Mutating a minibinder against MraZ

The target is the transcriptional regulator MraZ from Asticcacaulis.

Target sequence: MFLSTHEKQLDAKRRLLVPQDFRAAAMVPFDGMDGFDGLYAFALRSLGCVECGGPQFFSHYKKIVDAQPFGSAPRRILEARIFGDMAKLNFDSAGRMTLPDALCEQFGLKDAVLLVGLYDRFQIWSPEAYAAHLATQEAELSGVLTELGL

Starting binder sequence: NPLANVLIYLLKKQSGNPSARRARRQLKKYLAKGKLSMLMIHRFARRWLRIVQKIKAGDDGDDEEQDKKDEAADEADAANQ

Computed backbone of the complex, before any changes:
Amino acid sequence: MFLSTHEKQLDAKRRLLVPQDFRAAAMVPFDGMDGFDGLYAFALRSLGCVECGGPQFFSHYKKIVDAQPFGSAPRRILEARIFGDMAKLNFDSAGRMTLPDALCEQFGLKDAVLLVGLYDRFQIWSPEAYAAHLATQEAELSGVLTELGL
Amino acid sequence: NPLANVLIYLLKKQSGNPSARRARRQLKKYLAKGKLSMLMIHRFARRWLRIVQKIKAGDDGDDEEQDKKDEAADEADAANQ
């Protein structure tokens, strides 16, 4: 499971050290799919972050595609958009992964980044993007916390 | 606290702005006292965003009345901890 928020640095070669417990969580097999020494990364444009995970995370997107009729135009579009654009990133011997240039440019990932654990996945944010994200949630947060008794 | 550290950093980048300096000081105060709640973190993020947006729009971004409202809300949240 992916827990806690981590502040990390992206080096000059766009590498970042992934926390050991996140690397372990990414390797967990799911629904007949084996893990590997790495993770899947998807451009979550609606939120403005990179969303990452292991086999369970990948299986979520596969289910979205599989819900479309085989051979249909919507299915072909989703296959290209999801599977064609998903990055498969390996960890090096030190536990670092290299973020593709395109993702770093798209989401402003330069120096400091935040890794935000979400139990079954995690997200990578620039500091500015995450602060803006928090700012937009303020109005709803109090209501949600009250409803749940938190 | 990674979120507090991020917000302290972002407010420091706007240190020429009086509202940013006041917010950074208050954030550091509550962080040091162990009284920084999740709601307060979101409110500090909103303060930062407001300051940045006003500066981009050509304003000086100094809003002492709004700062007083934000500080009162922070005090209320801190008192409930």

All structures and effects on binding described here are computed estimates, and none has been tested experimentally.

Trial 1. The p.Leu10Arg variant was predicted to bind far less strongly than the starting design. Leu10, in the binder's first helix, had rested against the target's Pro127 and Glu128. With arginine there, no reliable binding arrangement emerged. A nearby glutamate might seem to invite a positive charge, but this position probably needed leucine's nonpolar bulk.

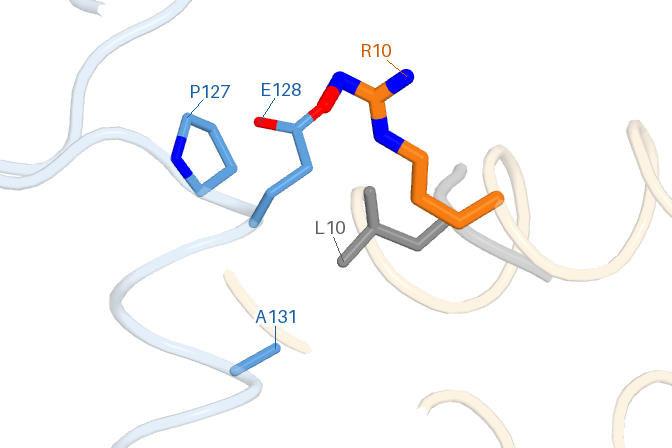
The p.Leu10Arg site beside Pro127, Glu128 and Ala131, with the old side chain in gray, the new one in orange and target residues in blue. Each close-up shows one of several predicted models, with close polar atoms joined by dashes; the text goes by what most predictions agree on, which may be fewer bonds.

Trial 2. The p.Leu10Pro mutation severely compromised predicted affinity, and again the complex could not be modelled with confidence. Proline gave up leucine's reach toward the target's Pro127 and Glu128. It also lacks a backbone hydrogen-bond donor, so it may have distorted the first helix. The starting design remained the running best.

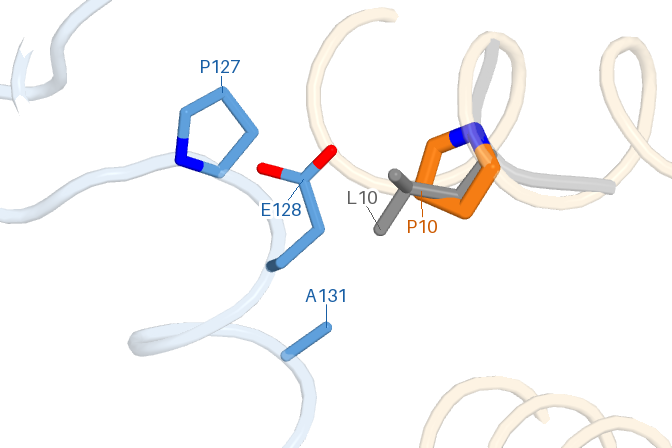
The p.Leu10Pro variant laid onto the earlier design's pose, near target Pro127, Glu128 and Ala131.

Trial 3. The p.Met38Val variant, modelled with the target, seemed no different as a binder. Met38, in the binder's third helix, had only grazed the target's Leu141 and Leu145, and the shorter valine still brushed Leu141. Such glancing contact apparently contributed little, and methionine stayed.

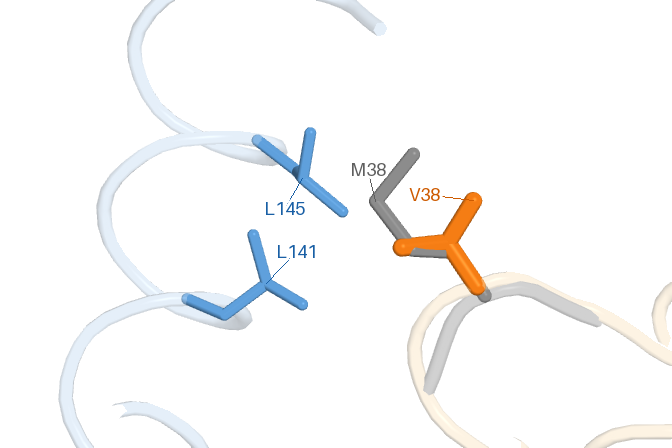
The p.Met38Val site with target Leu141 and Leu145.

Trial 4. Against the target, p.Tyr9Arg was predicted to perform better than the running best. Tyr9, in the first helix, had no stable partner, whereas arginine formed a salt bridge with Glu7 on a target strand. Its long, positively charged side chain likely turned an idle position into a useful one, even though the binder's Leu10 lost touch with Pro127. The mutation was carried forward.

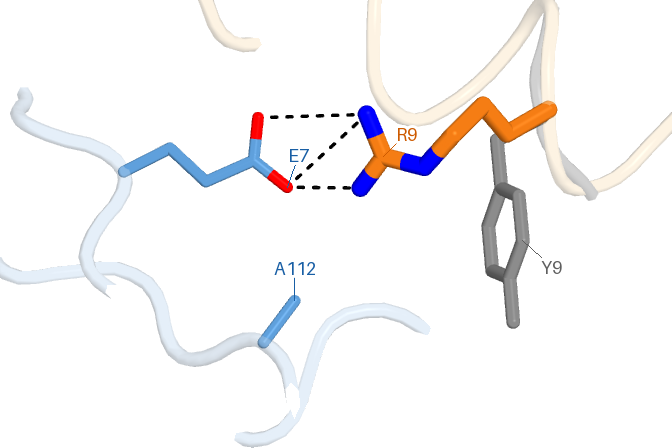
The p.Tyr9Arg site with target Glu7 and Ala112.

Trial 5. With p.Leu3Ile/p.Ala45Asn, the binder's predicted hold loosened sharply. Ile3 met the target's Tyr130 as leucine had, and Asn45, in the third helix, kept alanine's contacts with Ala131, Leu134 and Ala135. Elsewhere, the binder's His42 gained a hydrogen bond to the Leu134 backbone, while its Leu49 left Ala132. A larger, polar asparagine may have fitted poorly against that nonpolar patch, but the mutations were not tested separately. Neither was kept.

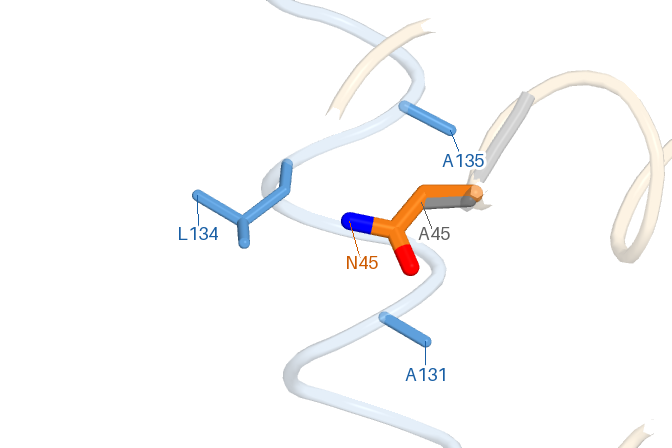
The p.Ala45Asn site with target Ala131, Leu134 and Ala135.

Trial 6. The p.Trp48Phe variant was predicted to bind much less strongly than the running best. Trp48, in the third helix, had lain across the target's Glu128, Ala131 and Ala132, while phenylalanine reached only Ala131. New contacts from the binder's Leu10 to Pro127 and Arg43 to Glu138 did not compensate. Tryptophan's broad ring system seemed necessary to cover this stretch of target helix, and it stayed.

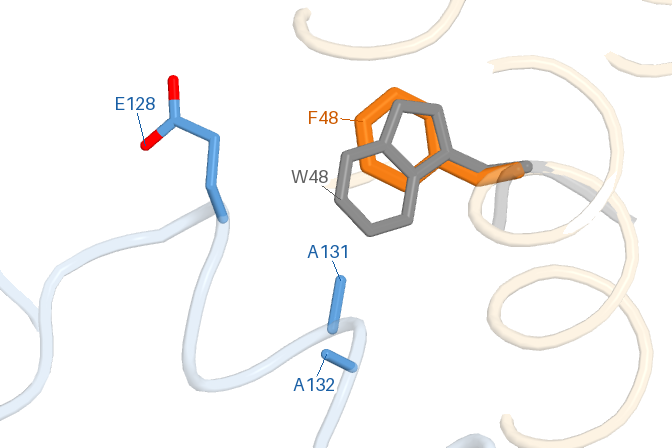
The p.Trp48Phe site with target Glu128, Ala131 and Ala132.

Trial 7. The p.Val6Phe/p.Leu7Met pair, both in the first helix, reduced predicted affinity. Phe6 kept valine's contacts with the target's Leu114 and Pro127 and extended to Tyr130 and Ala131. Met7, like leucine, only skimmed Ala131, and the binder's Leu10 regained Pro127. The added contacts did not explain the decline. The ring may have crowded a space suited to valine, though methionine could also have been responsible. Both were dropped.

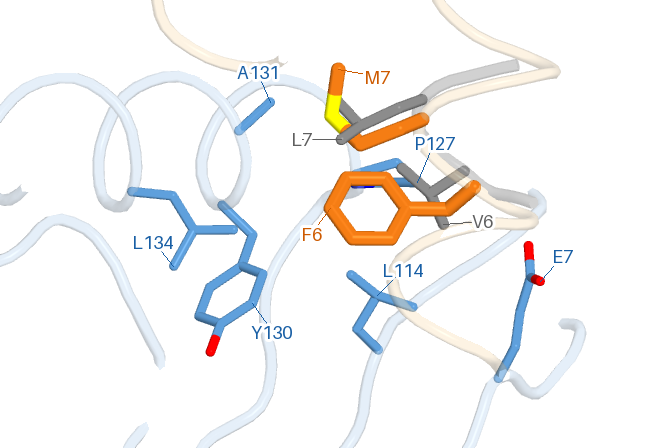
The p.Val6Phe/p.Leu7Met sites with target Glu7, Leu114, Pro127, Tyr130, Ala131 and Leu134.

Trial 8. Modelled in complex with the target, p.Pro2Val appeared to be a stronger binder and became the running best. At the start of the first helix, valine sat against the target's Thr5 just as proline had, while the binder's Ala45 lost contact with Ala131. The contacts offered no clear reason for the gain. Removing proline's rigid ring perhaps let the end of the helix settle more comfortably.

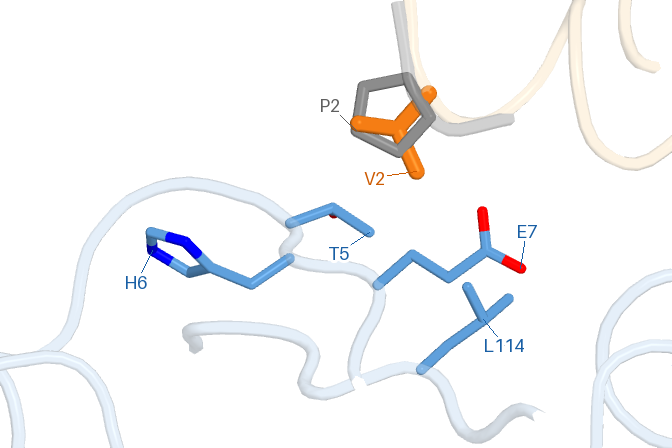
The p.Pro2Val site with target Thr5, His6, Glu7 and Leu114.

Trial 9. The p.Lys56Glu variant was predicted to perform on par with the running best. Neither lysine nor glutamate at this third-helix position made lasting contact with the target, which probably explains why a full charge reversal mattered so little. Lysine was retained.

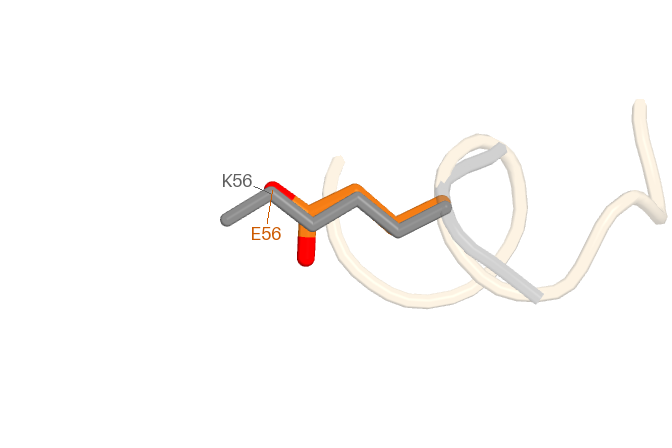
The p.Lys56Glu site, with no target residue close enough to be drawn.

Trial 10. With p.His42Arg/p.Ile51Val, both in the third helix, the predicted hold tightened. His42 had touched the target's Leu134, Gln137, Glu138 and Leu141, but Arg42 kept only Leu134 and formed no steady salt bridge. Position 51 stayed clear of the target before and after. The binder's Leu39 also lost Ser142, and its Leu49 lost Ala132. This smaller footprint did not explain the improvement, and neither mutation could be credited alone. Both were carried forward.

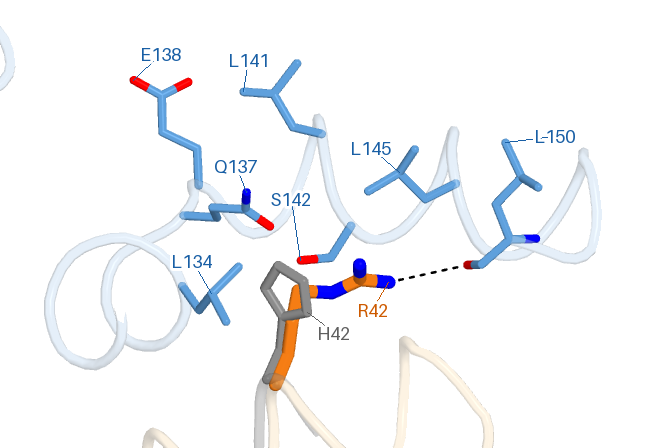
The p.His42Arg site with target residues including Leu134, Gln137, Glu138 and Leu141.

Trial 11. The p.Lys13Arg variant was predicted to bind about as strongly as the running best. Lys13, in the first helix, had formed a salt bridge with the target's Glu128, and arginine preserved it. Either long, positive side chain apparently served, so lysine stayed.

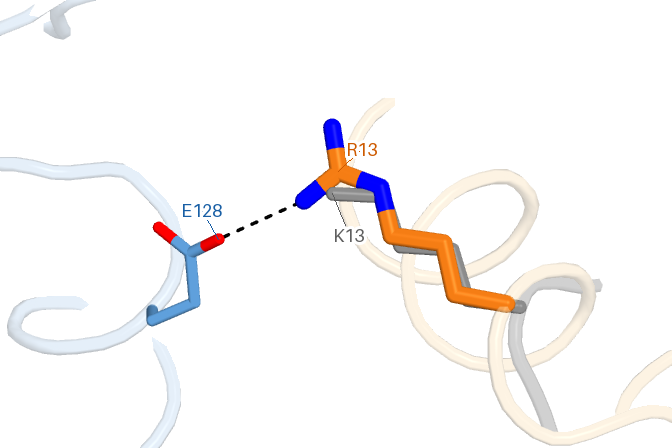
The p.Lys13Arg site with target Glu128.

Trial 12. The p.Arg9Lys/p.Ala45Val mutations greatly weakened predicted affinity and were discarded. Lys9 maintained the salt bridge to the target's Glu7, while Val45 added Ala131 to alanine's contacts with Leu134 and Ala135. The binder's Leu10 regained Pro127, and its Arg42 paired with Glu138. However, its Arg46 and Leu49 both lost Ala135, and its Trp48 lost Ala132. That pattern suggested valine was propping the third helix away from the target, although a cost from lysine could not be excluded.

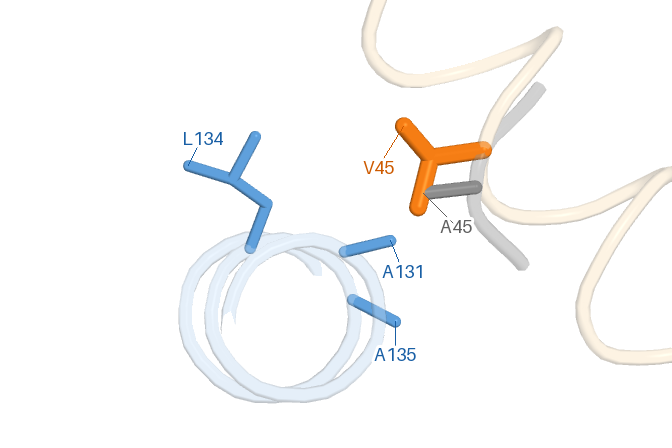
The p.Ala45Val site with target Ala131, Leu134 and Ala135.

Trial 13. The p.Arg46Tyr variant seemed a weaker binder when modelled with the target. Both side chains lay against the target's Ala135 from the third helix, so the contacts left the drop unexplained. In the starting design, Arg46 had also paired with the target's Glu138. That bridge was no longer steady, but a flexible, positive side chain may still have suited the area better than a neutral ring. Arginine stayed.

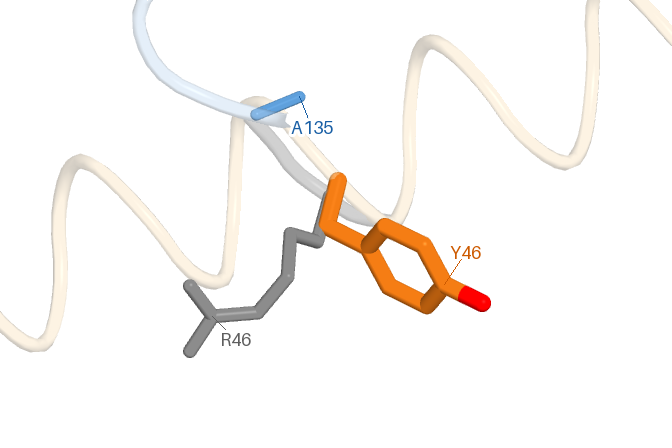
The p.Arg46Tyr site with target Ala135.

Trial 14. Against the target, p.Leu3Phe/p.Ala45Val was predicted to perform far worse than the running best. Phe3 spread beyond the target's Tyr130 to Leu114, Ala131 and Leu134, while Val45 traded Leu134 for Ala131 and kept Ala135. The binder's Val2 reached Glu7 and its Leu10 regained Pro127, but its Arg46 again lost Ala135. Crowding at position 45 was a plausible cause, though phenylalanine's share remained unknown. Neither mutation was kept.

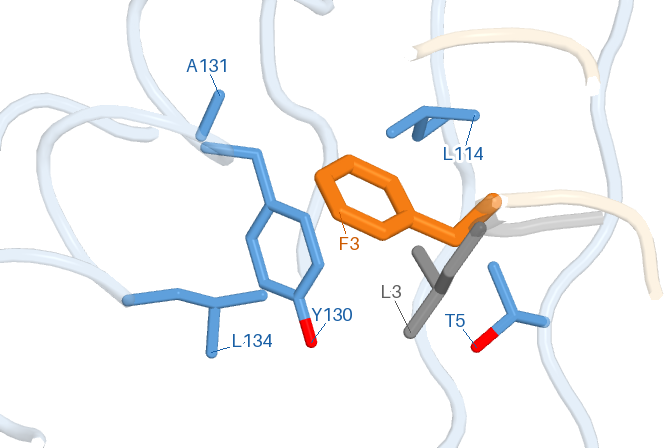
The p.Leu3Phe site with target Thr5, Leu114, Tyr130, Ala131 and Leu134.

Trial 15. With p.Leu39Tyr, the predicted hold was essentially unchanged. Leu39, in the third helix, no longer had a consistent partner by this stage. Tyrosine leaned on the target's Ser142 and hydrogen-bonded to the Thr146 side chain and the backbone of Thr146 and Leu150. The end of the target chain may be too mobile or exposed for such bonds to add much. Leucine was retained.

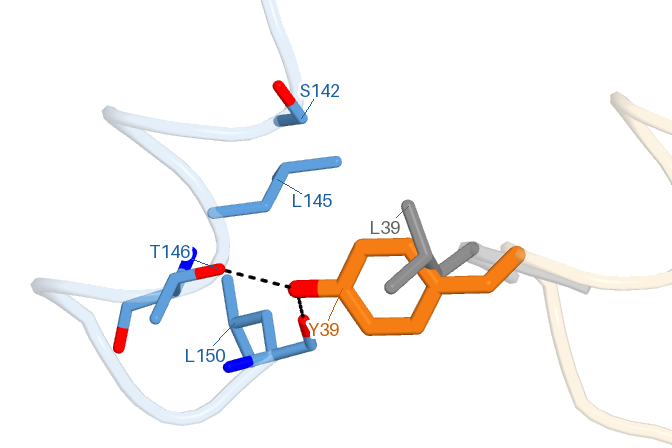
The p.Leu39Tyr site with target Ser142, Leu145, Thr146 and Leu150.

Trial 16. The p.Ala45Leu variant was predicted to bind far less strongly than the running best and was set aside. Leucine touched the target's Ala131 as well as Leu134 and Ala135, and the binder's Leu3 gained Leu134, but its Arg46 once more lost Ala135. Here position 45 changed alone, showing that even a nonpolar, helix-friendly replacement could be costly. Together with the asparagine and valine variants, this suggested that alanine's small size let the binder and target helices sit close.

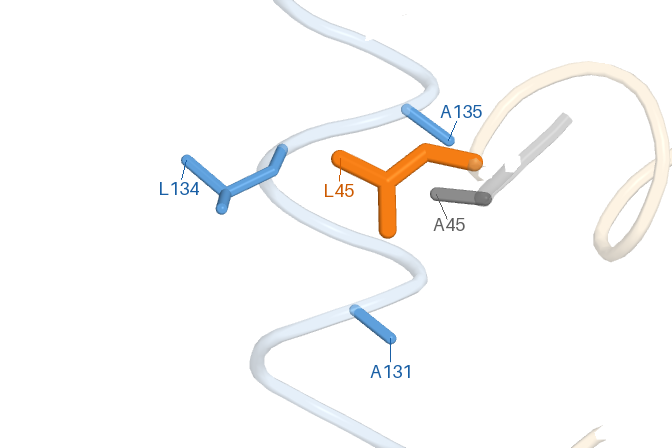
The p.Ala45Leu site with target Ala131, Leu134 and Ala135.

The best design overall came from trial 10 and carried p.Pro2Val/p.Tyr9Arg/p.His42Arg/p.Ile51Val. It was predicted to bind far better than the starting design, with a confidently modelled interface.

Final binder sequence: NVLANVLIRLLKKQSGNPSARRARRQLKKYLAKGKLSMLMIRRFARRWLRVVQKIKAGDDGDDEEQDKKDEAADEADAANQ

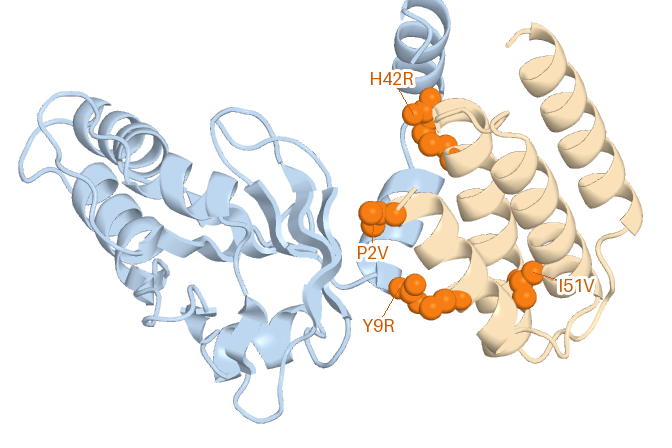
The whole final complex, with the target in pale blue, the binder in pale orange and the side chains that differ from the start as orange spheres.

For this target, the predictions favored a close fit against the helical surface from Pro127 to Ala135. On the binder's third helix, that meant a small alanine at 45 facing Leu134 and Ala135, and a broad tryptophan at 48 covering Glu128, Ala131 and Ala132. Arg46 and Leu49 lay against Ala135, while Arg42, favored only in combination with Val51, rested on Leu134.

On the first helix, the favored design used the aliphatic Leu3, Val6 and Leu10 against the target's Tyr130, Leu114, Pro127 and Glu128, with valine preferred to proline at 2. Positive side chains met the target's glutamates: arginine at 9 for Glu7, and lysine or arginine at 13 for Glu128.

The predictions argued against enlarging Ala45, shrinking Trp48, placing arginine or proline at 10, or putting tyrosine at 46. Phenylalanine at 3 or 6 was also doubtful, though tested only in pairs. The changes tried at 38, 39 and 56 made little difference, and extra contacts alone were a poor guide to stronger predicted binding.